The target is a DUF2147 domain-containing protein from Cupriavidus.

Target sequence: MDRIRLLLLLTFTALHPLAWAAELSESDAGTYEWLKEDRTPMGVLYRFSRSGNKWVAFGKLPGKDWKAVSCDPGCEYRNSTAKEIQTYFPPSFREHNELACIQNMAQVFCRFTPVNEPRSRGYIFIVLVTGKPLPVRTRRLN

Starting nanobody, numbered sequentially rather than by an antibody scheme: QVQLQESGGGLVQPGGSLRLSCAASGTIISLVPMGWYRQAPGKERELVASIVPDDSIYYAESVEGRFTISRDNVKNTLYLQMNSLKPEDTAMYYCRDFVFLSWGQGTQVTVSS

Predicted structure:
């Protein structure tokens, strides 16, 4: 009796995997700002662009010029794996959103697209080096 | 270009105190997340303390209550006050800016009798 119910559960789980693993594309290139918890600007801007098969990032602070995001080796952005994305977001968020992320050793930048309302996509930064993943409210400017 | 220069390390006995400084240029420490890391020989760098622009502070459990992170916005300098030092605190200490992902060169702290 319970084995028929178990088979139905297995078929539902088989419909979820890997089809989620969308990637960021040139349409995600743009300028983004970090926001405080009350959604006012922090003053930090990021610009992402696609150069060949790589993501290139520049940062800007108030009254300063754009500067490349740069450190010693290990700051190149790569696509986040599905396992990594599972550690950044709770299951309920992952179930309701298609996620595509890039990351380096210190930051994650994600697009989330609500499955029920795909036109309401958004973006979020995650700082990896603050003791646990620290999400930063993000707004796209162009 | 972002430059970070740590100083204030040294040799100290257990129970002693040190104050580390990180002089920054090319970034504005009041507007970006900043952190202190340490690396003991043969170990990976670990986050010790961080401060974000809204003044929220994180401490690693191993240092909470003994270490204090702070900043001087006029001097554009990040600080780590380290009290009640233990041999386990022996490490190279680094500051880091979390927007441009810059590291300093580090300052050595050695706690031994």
């Amino acid at each position: 009796m319970d084995r028929i119910r178990l088979l139905l559960l297995l078929t539902f789980t088989a419909l979820h995997p890997l089809a989620w693993a969308a990637e960021l594309s040139e349409s995600d290139a743009g300028t983004y700002e970090w926001l405080k918890e009350d959604r006012t600007p922090m003053g930090v801007l990021y610009r992402f662009s696609r150069s060949g098969n790589k993501w290139v990032a520049f940062g800007k602070l108030p009254g300063k010029d754009w500067k490349a995001v740069s450190c010693d080796p290990g700051c190149e952005y790569r696509n986040s794996t599905a396992k990594e994305i599972q550690t950044y977001f709770p299951p309920s968020f992952r179930e309701h959103n298609e996620l595509a992320c890039i990351q380096n050793m210190a930051q994650v930048f994600c697009r989330f697209t609500p499955v029920n309302e795909p036109r309401s996509r958004g973006y979020i930064f995650i700082v990896l080096v603050t003791g646990k993943p620290l999400p930063v409210r993000t707004r796209r400017l162009n | 270009q972002v430059q970070l220069q740590e100083s204030g390390g040294g040799l100290v006995q257990p129970g002693g105190s040190l104050r580390l400084s990180c002089a920054a240029s090319g970034t504005i420490i009041s507007l970006v997340p900043m952190g202190w890391y340490r690396q003991a020989p043969g170990k990976e760098r670990e986050l010790v303390a961080s401060i974000v622009p809204d003044d929220s502070i994180y401490y690693a459990e191993s240092v909470e209550g003994r270490f204090t992170i702070s900043r001087d916005n006029v001097k554009n300098t990040l600080y780590l006050q380290m009290n009640s030092l233990k041999p386990e605190d022996t490490a190279m200490y680094y500051c880091r800016d979390f927007v441009f992902l810059s590291w300093g060169q580090g300052t050595q702290v050695t706690v031994s009798s």

Every structure and every effect on binding described here is a computational prediction, not a measurement.

## Mutant 1: positions 98 and 100

Phe98→Val + Phe100→Tyr ranks lower than the starting nanobody, and the mutant cannot be placed reliably. In the starting CDR3, Phe98 rests against the target's Val127 and Val129, and Phe100 against its Gly59, Leu61 and Lys67. Valine removes nonpolar surface and tyrosine adds a hydroxyl, so either could be responsible.

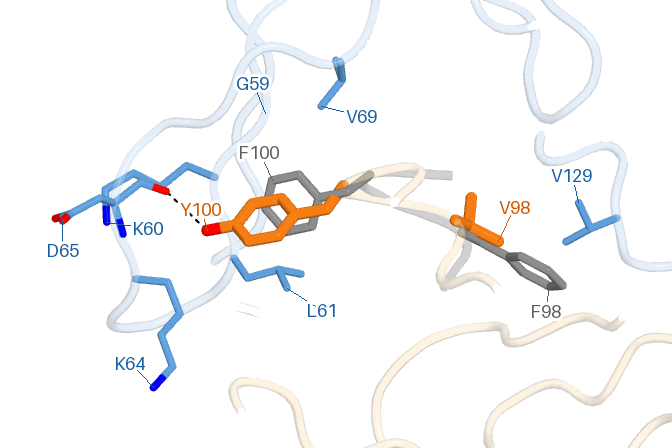
Phe98→Val + Phe100→Tyr near target Gly59, Leu61 and Val129, with old side chains in gray, new ones in orange and target residues in blue. Throughout, dashed lines are the polar contacts of just the one model drawn; a bond that most other predictions lack is treated as absent in the text.

## Mutant 2: position 58

Tyr58→Val leaves predicted affinity about the same. The CDR2 tyrosine lies against target Thr130 and Gly131, whereas valine only grazes Val129 and Thr130. The nanobody's Val52 also picks up target Leu134, so the ring seems dispensable or its loss is offset. The parent sequence, the best so far, keeps Tyr58.

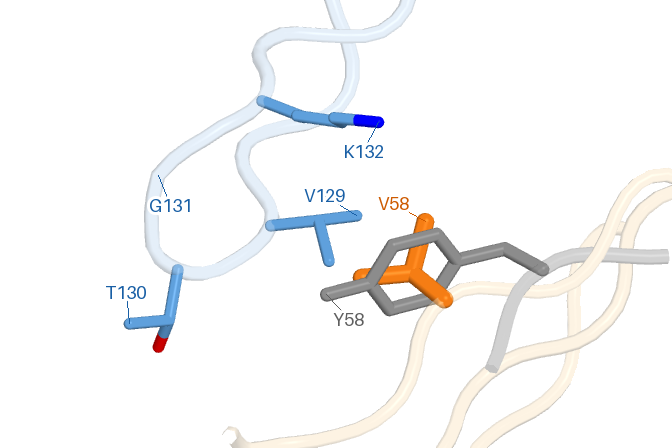
Tyr58→Val beside target Val129, Thr130 and Gly131.

## Mutant 3: position 100

Phe100→Thr is disfavored by the calculation, and the binding mode becomes uncertain. Besides its ring contacts, Phe100 forms a backbone-to-backbone hydrogen bond with target Ser70. A small, polar threonine probably cannot cover target Gly59 and Leu61 as the ring does in this parent sequence.

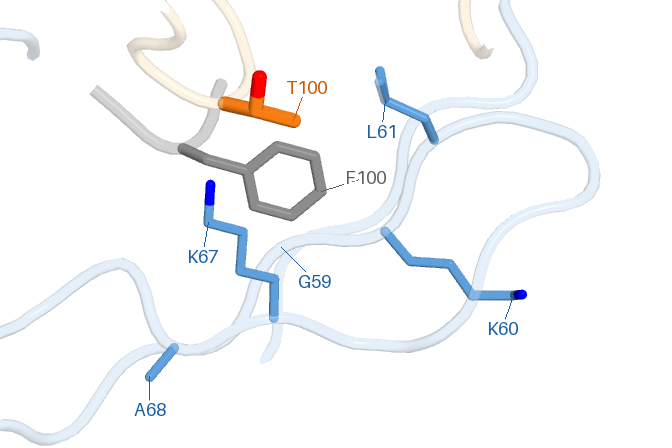
Phe100→Thr with target Gly59, Leu61 and Lys67.

## Mutant 4: position 101

With Leu101→Val, predicted affinity decreases and no dependable complex emerges. This CDR3 leucine reaches target Val69, Cys71, Cys75, Ala106 and Gln107, a mostly nonpolar group. Valine is also hydrophobic, but it is shorter and branches closer to the backbone, suggesting that reach and shape matter here.

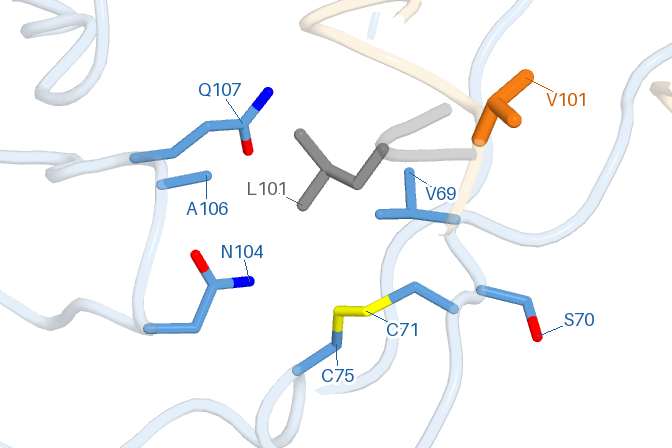
Leu101→Val laid onto the parent's pose, near target Val69, Cys71, Cys75 and Ala106.

## Mutant 5: positions 50 and 58

Ser50→Arg + Tyr58→Asn ranks lower, with no trustworthy placement. In the parent's CDR2, Ser50 just brushes target Thr130, next to where Tyr58 sits. Since valine is tolerated at 58, crowding by the long, charged arginine is a plausible cause, although asparagine is not tested alone.

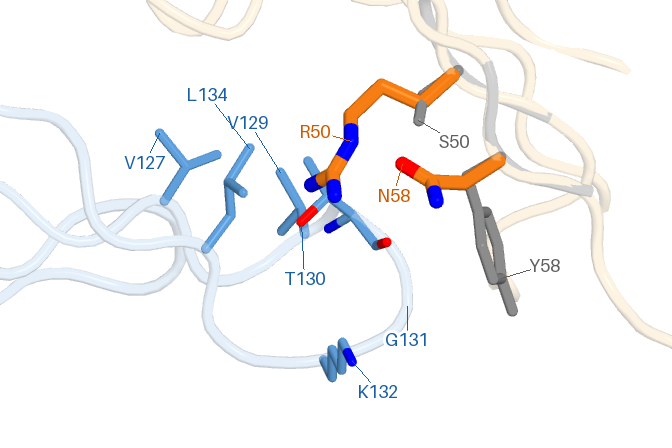
Ser50→Arg + Tyr58→Asn overlaid on the parent's pose, beside target Val129, Thr130 and Gly131.

## Mutant 6: positions 26 and 100

The calculation disfavors Gly26→Leu + Phe100→Ile and leaves the docking unresolved. Gly26 in CDR1 makes only glancing contact with target Lys67, but replacing glycine can restrict a loop's backbone. Isoleucine keeps position 100 hydrophobic without the flat ring that meets target Gly59 and Leu61. The two effects cannot be separated.

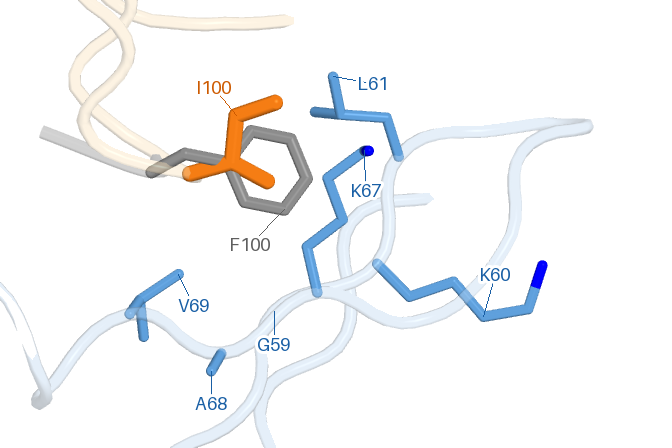
Phe100→Ile among target Gly59, Leu61 and Lys67.

## Mutant 7: position 54

Asp54→Tyr increases predicted affinity and becomes the new parent sequence. The CDR2 aspartate has no persistent target contact, while tyrosine lies against target Lys36 and Met42. An aromatic ring suits methionine and the hydrocarbon stem of lysine, which probably explains the gain. Elsewhere, the nanobody's Val52 gains target Leu134, and its Leu101 loses target Gln107.

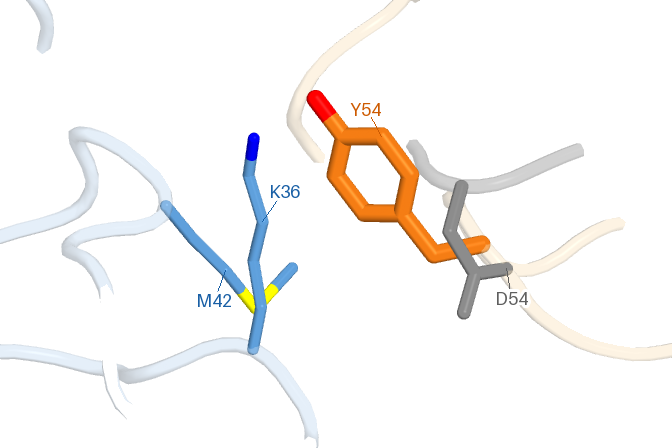
Asp54→Tyr next to target Lys36 and Met42.

## Mutant 8: positions 52 and 99

Val52→Ile + Val99→Ala ranks far lower, and its position on the target is uncertain. In the parent, Val52 touches target Leu134, while Val99 nestles against target Trp34, Val44 and Tyr46 and hydrogen-bonds to Tyr46 through its backbone. Alanine would leave that hydrophobic strand surface underfilled, though the bulkier Ile52 may also contribute.

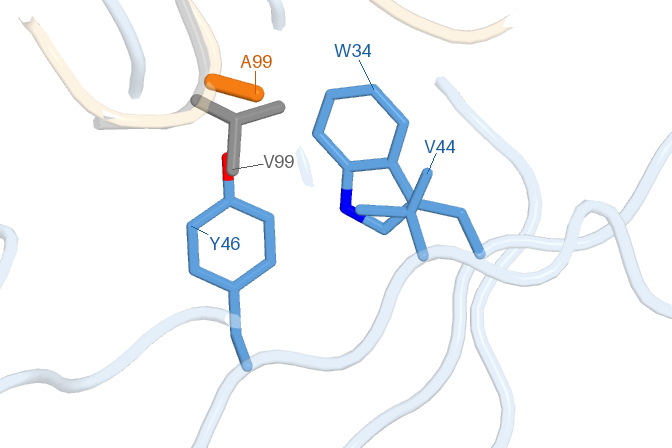
Val99→Ala facing target Trp34, Val44 and Tyr46.

## Mutant 9: positions 31 and 58

Predicted affinity decreases sharply with Leu31→Pro + Tyr58→Arg, and no reliable pose is found. Leu31 in CDR1 normally rests on target Pro62, and a proline in its place could distort the nanobody loop. Arginine puts a charge where Tyr58 meets target Thr130 and Gly131, with Lys132 nearby. Either change could be costly.

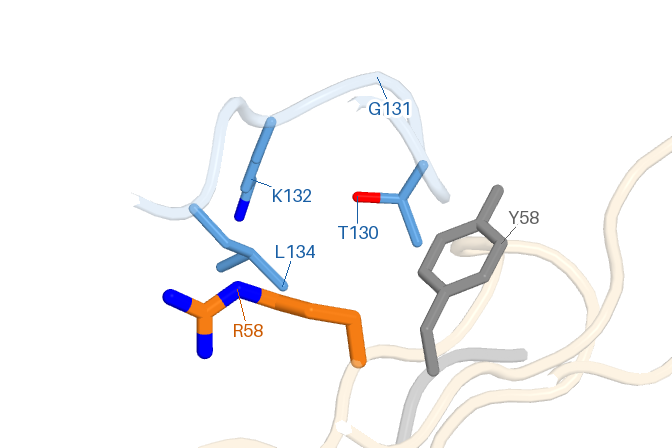
Tyr58→Arg near target Thr130, Gly131 and Lys132.

## Mutant 10: positions 56 and 99

Ser56→Arg + Val99→Leu is favored by the calculation, and both changes are carried forward. Leu99 keeps valine's contacts with target Trp34, Val44 and Tyr46 and extends to Leu61, while its backbone hydrogen bond switches from Tyr46 to Gln107. In CDR2, Arg56 lightly touches target Glu37 and Leu134, where serine has no steady partner. The nanobody's Leu101 also regains target Gln107. Fuller hydrophobic packing and charge complementarity could both help.

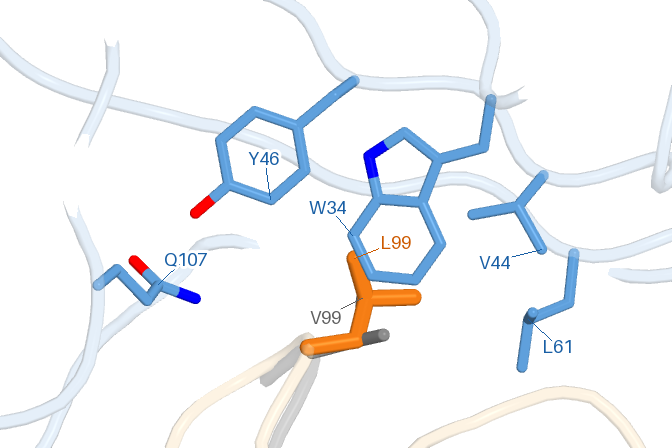
Val99→Leu with target Trp34, Val44, Tyr46, Leu61 and Gln107.

## Mutant 11: positions 96 and 101

Arg96→Ser + Leu101→Ala ranks lower. Serine gives up the CDR3 arginine's contact with target Met105, although the nanobody's Trp103 now touches that residue. Alanine only skims target Val69, Cys71, Cys75 and their neighbors, where leucine sits firmly. This fits the earlier Leu101→Val result, but the loss of Arg96 may share the blame.

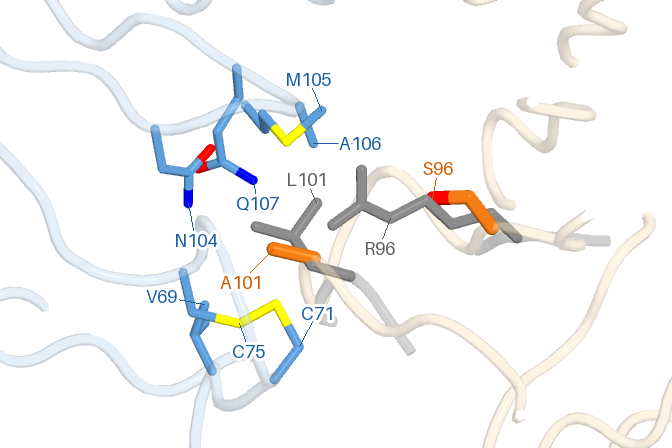
Arg96→Ser + Leu101→Ala near target Val69, Cys71, Cys75 and Met105.

## Mutant 12: positions 32 and 52

Val32→Ile + Val52→Thr ranks about level with the parent sequence and is not kept. In CDR1, Ile32 trades valine's firm contact with target Leu61 for faint ones with Trp34, Val44 and Leu61. Thr52, similar in shape to valine, preserves the contact with target Leu134. Both look like conservative changes, though opposing effects could cancel.

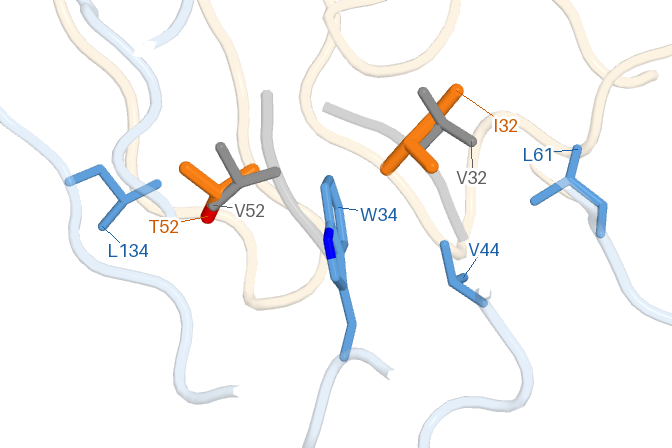
Val32→Ile + Val52→Thr with target Trp34, Val44, Leu61 and Leu134.

## Mutant 13: positions 28 and 33

For Ile28→Met + Pro33→Phe, predicted affinity decreases. Phe33 keeps proline's contacts with target Trp34 and Val127 and adds Leu134 and Val136. However, Met28 retains only target Leu61, dropping isoleucine's contact with Lys64, and the nanobody's Val32 loses Leu61. The larger ring or the missing proline may displace CDR1, so added contacts in one place need not improve the whole interface.

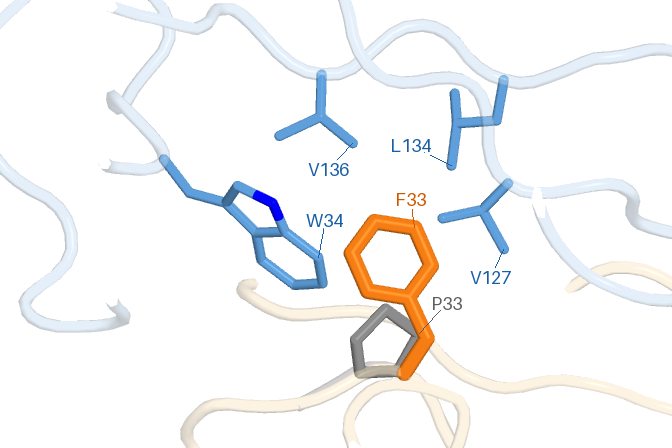
Pro33→Phe against target Trp34, Val127, Leu134 and Val136.

## Mutant 14: positions 99 and 100

Leu99→Phe + Phe100→Thr ranks far higher and becomes the parent sequence. Phe99 keeps target Val44, Tyr46 and Leu61, leaves Trp34, and adds Gly59, Lys60 and Val69. Thr100 touches only target Lys67, giving up Gly59, Leu61 and the backbone hydrogen bond with Ser70.

The pose also shifts. The nanobody's Ser50 now hydrogen-bonds to the backbone of target Val129 rather than leaning on that residue, its Val52 reaches Val127, and its Pro53 meets Trp34. Framework Leu47 loses target Thr130, and the backbone hydrogen bonds from positions 98 and 99 to target Gln107 disappear.

Phe100→Thr alone is disfavored in mutant 3, so context evidently matters. A reasonable inference is that Phe99 takes over the Gly59 and Leu61 surface while threonine makes room. Phe99 is not tested without Thr100, so the credit belongs to the pair.

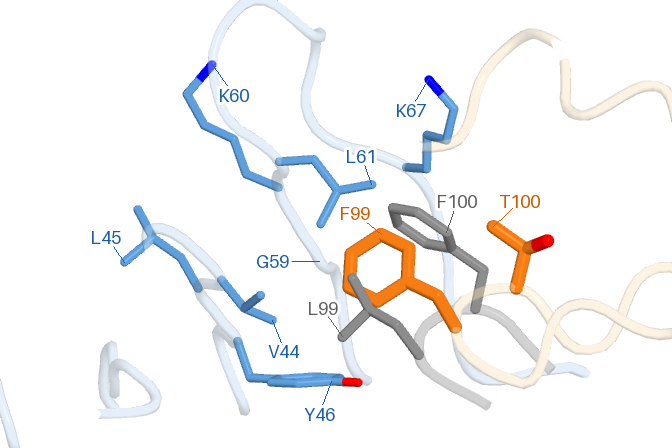
Leu99→Phe + Phe100→Thr with target Val44, Tyr46, Gly59, Lys60, Leu61 and Lys67.

## Mutant 15: positions 98 and 99

Phe98→Ile + Phe99→Met is strongly disfavored by the calculation. Ile98 keeps target Ala106 and Val129 but loses Met105, as does the nanobody's Arg96. Met99 holds target Tyr46, Gly59 and Leu61 but lets go of Val44, Lys60 and Val69. Both replacements are hydrophobic, which suggests that the breadth of one or both rings matters.

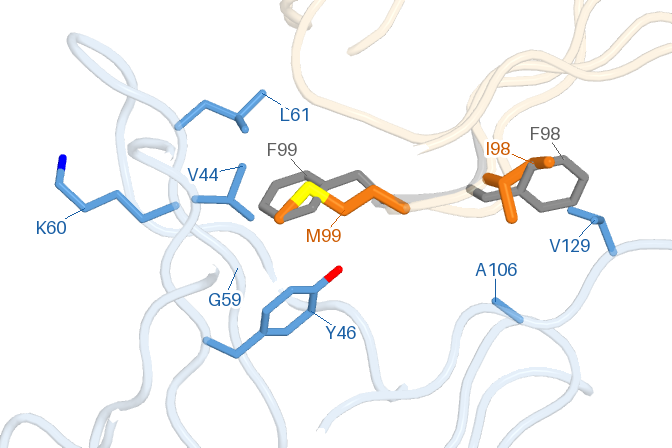
Phe98→Ile + Phe99→Met near target Val44, Tyr46, Leu61, Ala106 and Val129.

## What the predictions favor

The best design overall is mutant 14, which carries Asp54→Tyr + Ser56→Arg + Val99→Phe + Phe100→Thr relative to the start. It ranks far higher than the starting nanobody, and its interface is predicted with confidence.

Final sequence: QVQLQESGGGLVQPGGSLRLSCAASGTIISLVPMGWYRQAPGKERELVASIVPYDRIYYAESVEGRFTISRDNVKNTLYLQMNSLKPEDTAMYYCRDFFTLSWGQGTQVTVSS

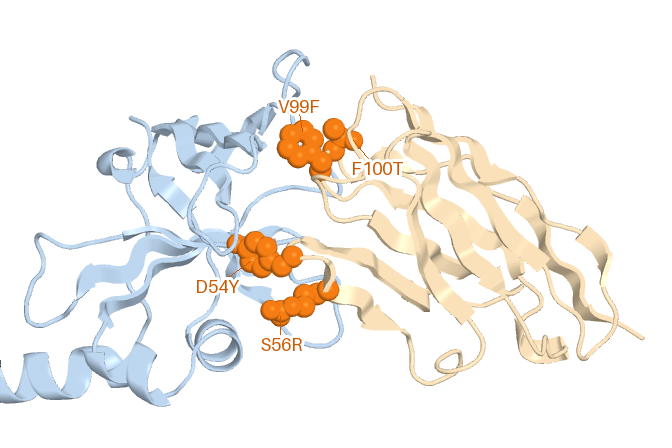
The final complex, with the target in pale blue, the nanobody in pale orange and side chains that differ from the start as orange spheres.

The predictions favor a CDR3 built on large hydrophobic side chains. Phe99 covers the target surface around Val44, Tyr46, Gly59 and Leu61, Phe98 meets Met105, Ala106 and Val129, and Leu101 rests on Cys75 and Met105. A small residue at 100 is favored only alongside the aromatic at 99.

In CDR2, the clearest single gain is tyrosine at 54. In the final model it lies against target Lys36, Glu37 and Val136 and hydrogen-bonds to the backbones of Leu35 and Arg137. Arg56 forms a salt bridge with target Glu37, though its own contribution is not isolated. Position 58 tolerates valine, and the paired changes at 32 and 52 make little difference. CDR1 supplies compact nonpolar contacts, with Ile28, Leu31 and Val32 around target Leu61 and Pro62, and Pro33 on Trp34 and Val127.

The calculations argue against shortening Leu101 or removing the ring at 100 without supplying one at 99. On the weaker evidence of paired changes, they also discourage aliphatic residues at 98, alanine or methionine at 99, arginine at 50 or 58, proline at 31 and a bulky ring at 33.